The target was a bacterial DUF3471 domain-containing protein.

Target sequence: LPTYAGTYDSAYWGPATISATESGLILTIGPARREYPLRHWEGDTFAFDPSGENAPPGSVSSARFADGTLTIDYFDENGLGTFTRGN

Starting nanobody (VHH), numbered sequentially along the chain: DVQLVESGGGLVQAGGSLRVSCAASGRTFSIHTMGWFRQAPGKEREFVAAIRWRSGKTYYADSVKGRFTISRDSAKNTVYLQMNSLKPEDTAVYYCAASRFFGYSFTGSEGYYSYWGQGTQVTVSS

The predicted pose of the binder on its target:
Amino acid sequence: LPTYAGTYDSAYWGPATISATESGLILTIGPARREYPLRHWEGDTFAFDPSGENAPPGSVSSARFADGTLTIDYFDENGLGTFTRGN
Amino acid sequence: DVQLVESGGGLVQAGGSLRVSCAASGRTFSIHTMGWFRQAPGKEREFVAAIRWRSGKTYYADSVKGRFTISRDSAKNTVYLQMNSLKPEDTAVYYCAASRFFGYSFTGSEGYYSYWGQGTQVTVSS
Repeated sequence: LPTYAGTYDSAYWGPATISATESGLILTIGPARREYPLRHWEGDTFAFDPSGENAPPGSVSSARFADGTLTIDYFDENGLGTFTRGN
Repeated sequence: DVQLVESGGGLVQAGGSLRVSCAASGRTFSIHTMGWFRQAPGKEREFVAAIRWRSGKTYYADSVKGRFTISRDSAKNTVYLQMNSLKPEDTAVYYCAASRFFGYSFTGSEGYYSYWGQGTQVTVSS
């Protein structure tokens, strides 16, 4: 039962915050602090529906937790989508 | 709302080459990954290869690495699978698949893909 909640940092994208709620995990990210409910997918991997200019309706992104990191595929097109838990 | 049509299957001798294609049409704007699976008679469908649409990053099953190449033509919404050094074990129906996910860690999982083609038969004779 790993604890996923916390703030994960990217120098390029800024902070991503994972909040635990009664209905599950919420990803909060970006200057506007958009909130994305995470759906469990498999193991330590979750999914959410990103929105914005590069994410047409129906688009899906994974969010994968591993050893103090969070990798979000929507932000990983150029290899910059891994966020590291702050100390 | 997305249709995938495979073509290019056929009969080829062991050691030979074959190229299969898959054209996507319809509401393709949310498709971010395309790939190939295959199913031999009596066996479960297995992952072959996938490609991230925007970056072109590719992923392969170990059984085909070095022999198969996946590529895409973004202008035509078409993905290709070039199959070289074919073996009788490559005989299968090859299915094109498309995903709304922005690539990634589950590209080998059928659950990752929302749209499937009808399949094209590839037969490799001894």

All structures and binding outcomes described here were computational predictions, and none was tested by experiment.

## Step 1: F102N

Binder F102, in CDR3, packed against target P50, A55, S59, D73 and Y74 and shared a backbone hydrogen bond with V60. Introducing F102N was predicted to lower binding sharply. No reliable pose emerged, probably because a small polar amide could not replace the ring's broad packing. The starting sequence remained the working design.

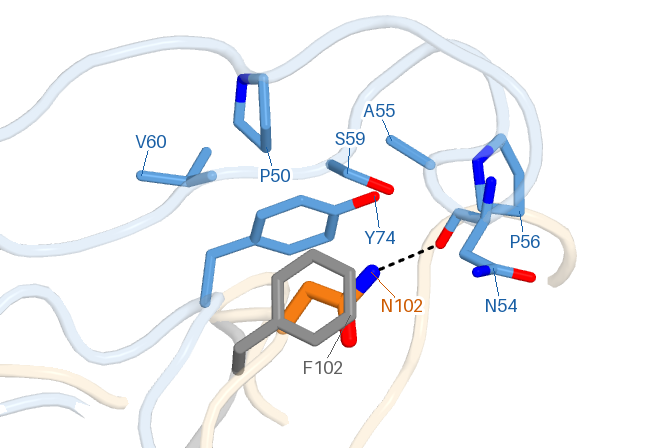
F102N is shown with the old side chain in gray, the new one in orange and target residues, including P50, A55 and Y74, in blue. Each close-up shows one of several predicted models, with close polar atoms joined by dashes; some don't hold up in repeat predictions, and the text doesn't count them.

## Step 2: G103S

Binder G103, in CDR3, only grazed target D73. G103S was of note because it impaired predicted binding, and it was dropped. The complex could not be modelled with confidence. The loop may have needed glycine's flexibility or small size, although so slight a contact did not establish this.

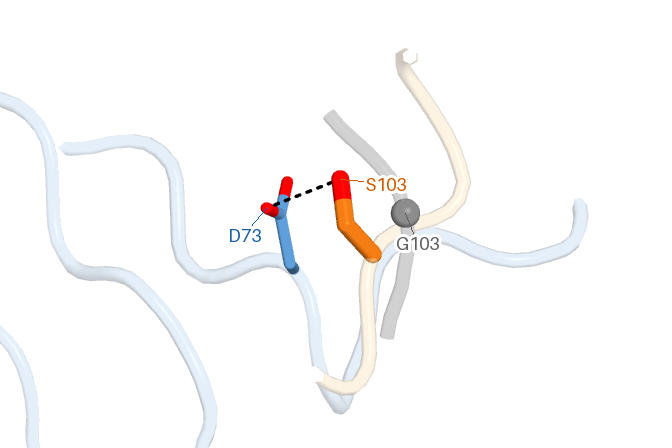
G103S is shown beside target D73.

## Step 3: F106L

Binder F106, in CDR3, rested against target W41 and T45. F106L was about neutral for predicted binding and was not adopted. The leucine made only glancing contacts with target S62, R64 and D73, suggesting that the ring's original packing was dispensable.

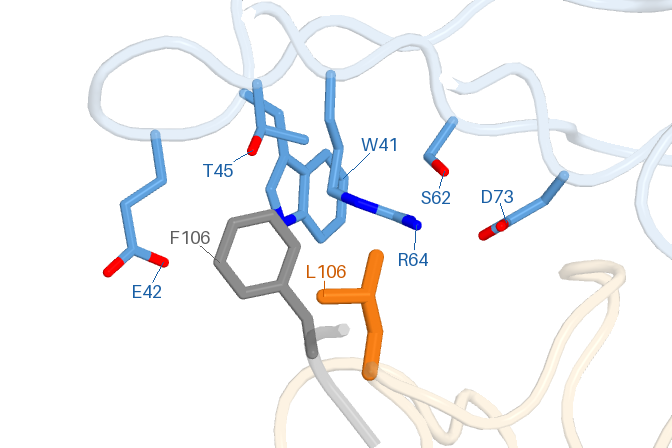
F106L is shown with target W41, T45, S62, R64 and D73.

## Step 4: H32N

Binder H32, in CDR1, lay against target S59 and hydrogen-bonded to it. Introducing H32N was predicted to lower binding, so histidine stayed. No dependable pose was found. Asparagine can also form hydrogen bonds, but it may have lacked the reach or shape of the imidazole ring.

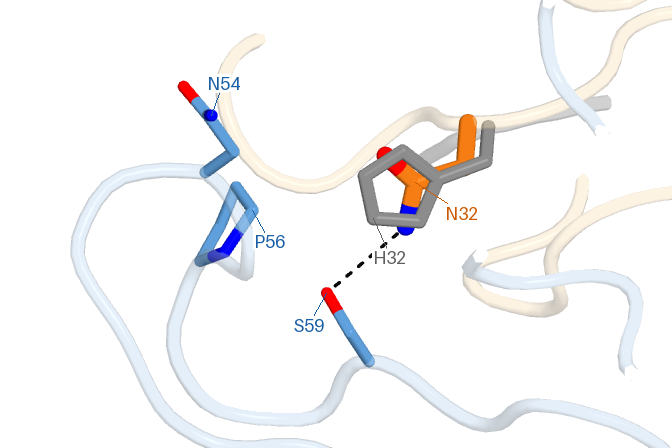
H32N is shown near target N54, P56 and S59.

## Step 5: F101L

Binder F101, in CDR3, contacted target W41, A47, V60 and S61. F101L was notable for strongly impairing predicted binding and was discarded. The binder could no longer be placed with confidence. Because leucine is also hydrophobic, the result suggested that this patch favored the size or flatness of the phenyl ring.

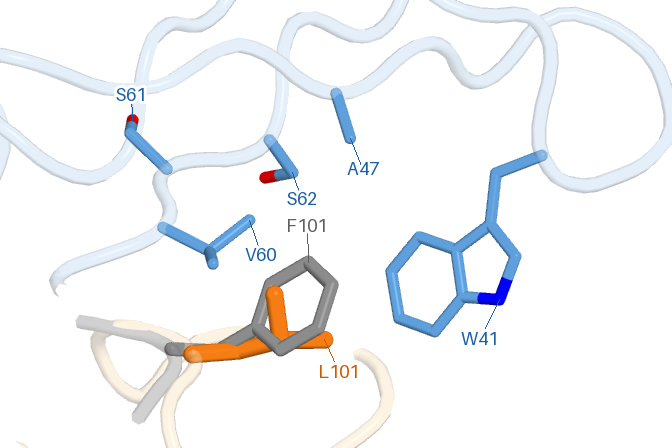
F101L is shown among target W41, A47, V60 and S61.

## Step 6: R100Y

Binder R100, in CDR3, packed against target G58 and V60, hydrogen-bonded to the G58 backbone and paired its own backbone with that of V60. R100Y was highly unfavorable for predicted binding and was not kept. The resulting pose was uncertain. A rigid tyrosine probably could not reach the G58 backbone as the flexible arginine had.

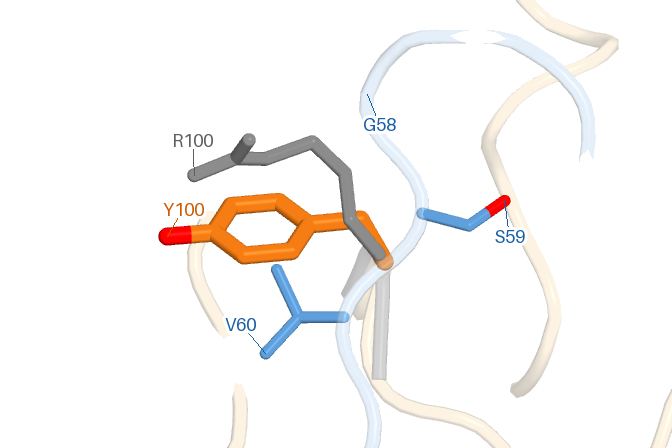
R100Y is shown alongside target G58, S59 and V60.

## Step 7: G103E

This mutation replaced binder G103, which lightly touched target D73, with an acidic residue. Introducing G103E was predicted to weaken binding, and glycine was retained. No reliable complex was obtained. Repulsion from D73 was possible, but uncharged serine had also been detrimental, making the loss of glycine the simpler explanation.

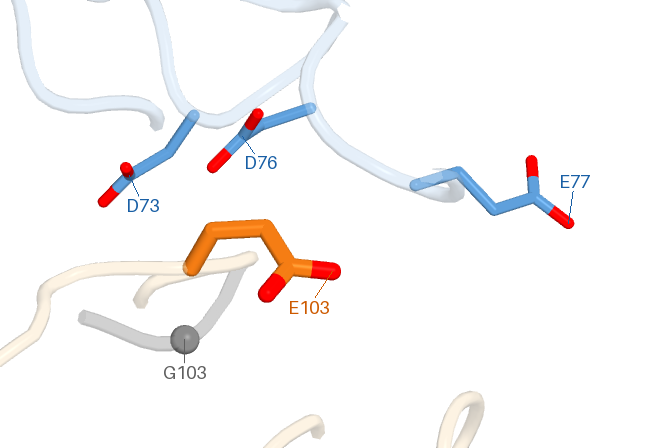
G103E is shown with target D73, D76 and E77.

## Step 8: F101V

Valine replaced binder F101, whose ring lay against target W41, A47, V60 and S61. F101V was of interest because it impaired modelled binding, and it was set aside. No convincing pose remained, consistent with valine being too small to cover the patch. The contacts did not explain why the loss was milder than with leucine.

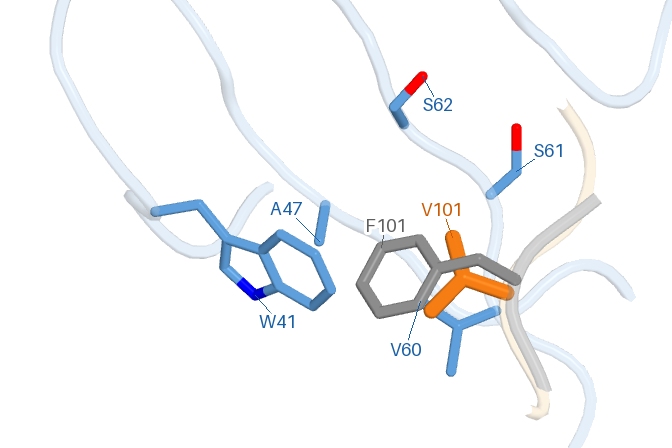
F101V is shown against target W41, A47, V60 and S61.

## Step 9: Y112E

Binder Y112, in CDR3, made only marginal contact with target W41. Y112E was strongly unfavorable for computed binding and was dropped. The binder's placement became uncertain, a larger effect than that contact could explain. The tyrosine may have supported the loop, or the new charge may have been repelled by target E42.

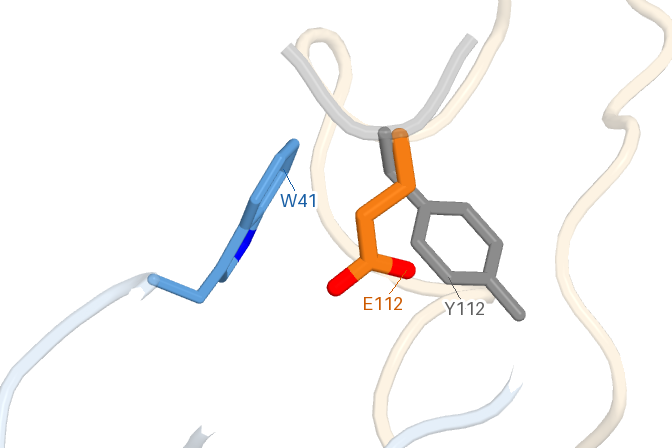
Y112E is shown beside target W41.

## Step 10: F102R

Arginine replaced binder F102, which sat among target P50, A55, S59, D73 and Y74 with its backbone bonded to V60. Introducing F102R was predicted to reduce binding greatly, so phenylalanine stayed. No trustworthy pose resulted, despite the possible attraction to D73. Together with F102N, this suggested that the site favored a nonpolar ring over polar groups of either length.

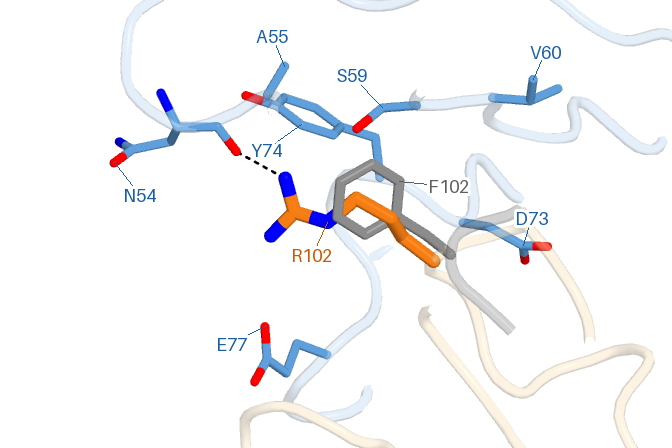
F102R is shown with target A55, S59, V60, D73 and Y74.

## Step 11: F101Y

This mutation added a hydroxyl to binder F101, the ring contacting target W41, A47, V60 and S61. F101Y merited attention because it severely impaired predicted binding, and it was rejected. The complex could not be confidently modelled. With the leucine and valine results, this pointed to a close-fitting site with no room or partner for a hydroxyl.

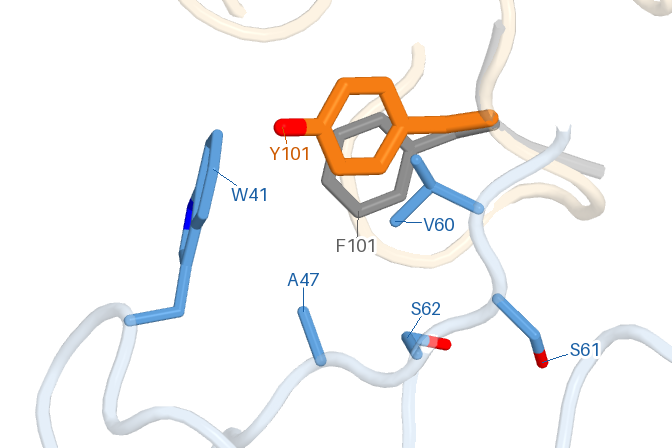
F101Y is shown among target W41, A47, V60 and S61.

## Step 12: G111R

Binder G111, in CDR3, only brushed target W41. G111R was highly favorable for predicted binding and entered the working design. The arginine packed against target W41 and E42 and formed a salt bridge with E42, while binder S55, in CDR2, lost a hydrogen bond to target E77. The added packing and charge pairing probably outweighed that loss.

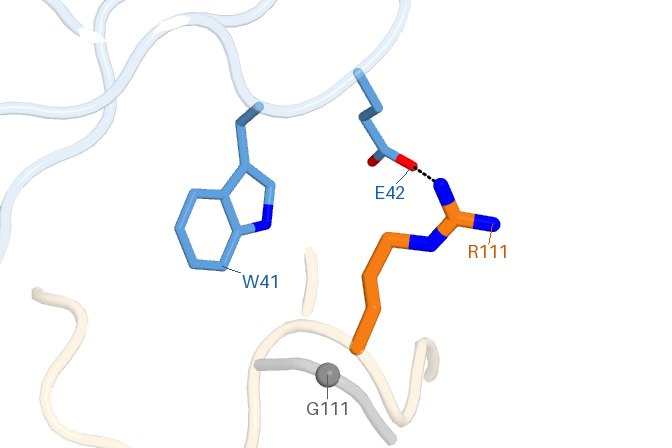
G111R is shown with target W41 and E42.

## Step 13: F101L with R111 present

In the new working design, binder F101 touched target S62 as well as W41, A47, V60 and S61. Introducing F101L was again predicted to lower binding sharply, and it was not retained. No reliable pose was found, suggesting that the salt bridge from binder R111 could not compensate for losing the ring.

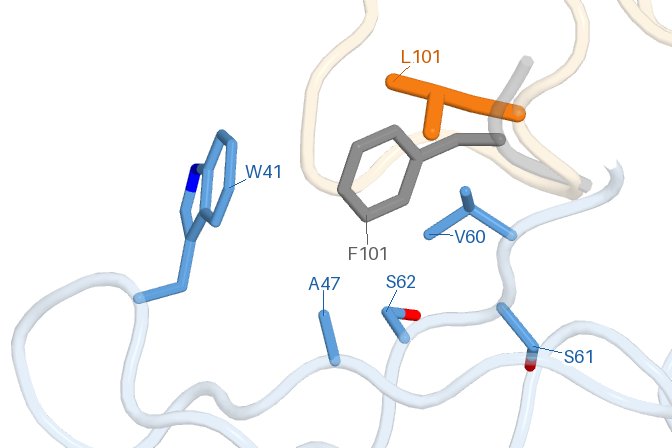
F101L is shown with target W41, A47, V60, S61 and S62.

## Step 14: Y112W

Binder Y112 now packed against target W41 and E42 and hydrogen-bonded to E42. Y112W was noteworthy for greatly impairing predicted binding, so tyrosine was kept. The tryptophan lay against target W41, T45 and S62 but no longer engaged E42. A larger aromatic surface apparently could not substitute for the tyrosine's interactions with that glutamate.

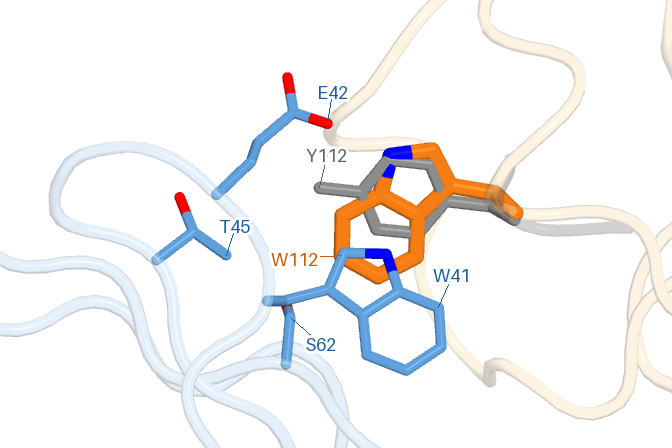
Y112W is shown near target W41, E42, T45 and S62.

## Step 15: F29Y

Binder F29, in CDR1, rested on target P56. F29Y was roughly neutral for modelled binding and was not carried forward. The tyrosine lay on target P57 instead, and binder F106 lost its packing against target S62. Aromatic rings pack well on prolines, so the mutation plausibly exchanged one contact for a similar one.

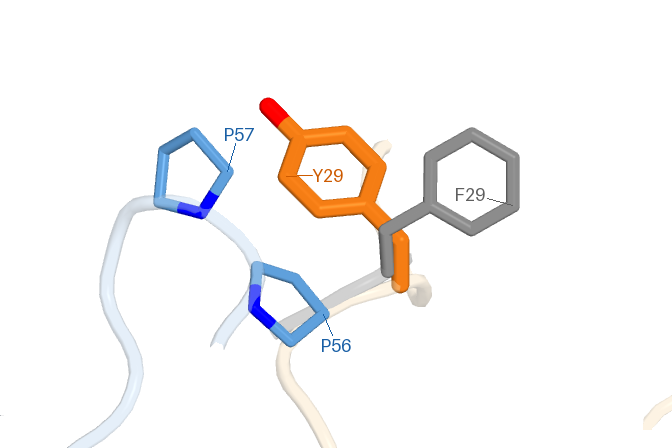
F29Y is shown beside target P56 and P57.

## Step 16: F102P

Binder F102 still contacted target P50, A55, S59, D73 and Y74 and kept its backbone hydrogen bond with V60. Introducing F102P was predicted to weaken binding severely, and it was discarded. No dependable pose emerged. Like the earlier replacements, proline removed the aromatic ring, and its constrained backbone, which lacks an amide hydrogen, may also have disrupted the pairing with V60.

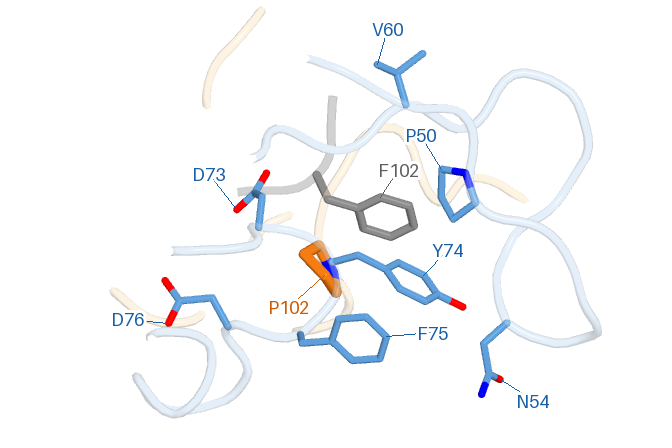
F102P is shown with target P50, V60, D73 and Y74.

## Step 17: S105H

In the working design, binder S105, in CDR3, made only faint contact with target R64 and D73. S105H was of note because it improved predicted binding, and it was carried forward alongside G111R. The histidine hydrogen-bonded to R64 and packed against it. Its larger, polar ring probably engaged the arginine more fully than serine could.

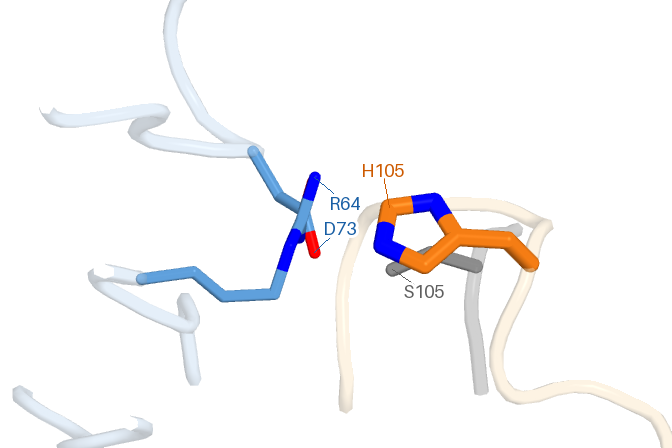
S105H is shown near target R64 and D73.

## Step 18: Y112L

Binder Y112 still lay against target W41 and E42, with a hydrogen bond to E42. Y112L was strongly unfavorable for predicted binding and was rejected. The leucine retained only the W41 contact. Elsewhere, binder H32 gained packing against target S59, binder S55 gained a backbone hydrogen bond to target E77, and binder F106 lost its packing against target R64. As with tryptophan, losing the E42 interactions was a likely cause.

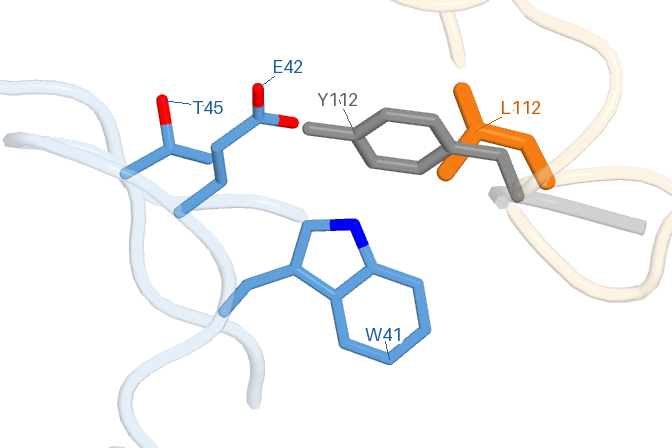
Y112L is shown with target W41, E42 and T45.

## Final design and target preferences

The best design overall carried G111R and S105H: DVQLVESGGGLVQAGGSLRVSCAASGRTFSIHTMGWFRQAPGKEREFVAAIRWRSGKTYYADSVKGRFTISRDSAKNTVYLQMNSLKPEDTAVYYCAASRFFGYHFTGSERYYSYWGQGTQVTVSS

It was predicted to bind far better than the starting nanobody, although its interface was modelled with only moderate confidence.

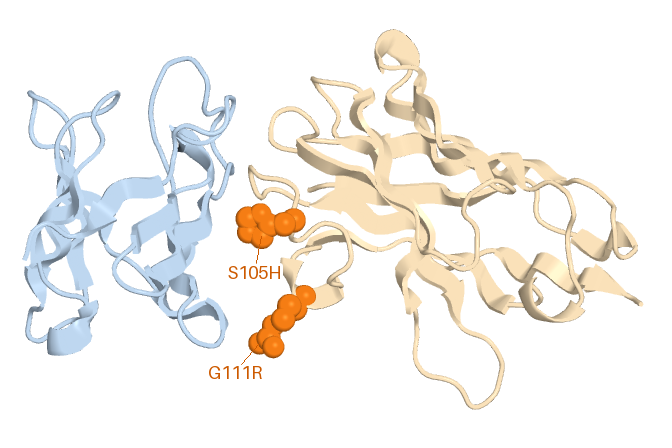
The whole final complex is shown with the target in pale blue, the binder in pale orange and the side chains introduced by G111R and S105H as orange spheres.

The predictions favored an interface carried mainly by CDR3. At its center, binder R100 hydrogen-bonded to the target G58 backbone, and both R100 and F102 paired with the target V60 backbone. Phenylalanine was preferred at binder position 101, against target W41, A47 and V60, and at position 102, against target P50, A55 and Y74. Around this center, the models favored arginine at binder position 111 and tyrosine at 112 to engage target W41 and E42, histidine at 105 for target R64, and histidine at 32 for target S59.

The changes to avoid, according to the predictions, were aliphatic residues or an added hydroxyl at binder position 101, polar residues or proline at 102, tyrosine at 100 and asparagine at 32. Every tested replacement of binder G103 or Y112 was also disfavored, even where the original contact looked minor. Binder positions 29 and 106 each tolerated the one conservative mutation tried, with no predicted gain.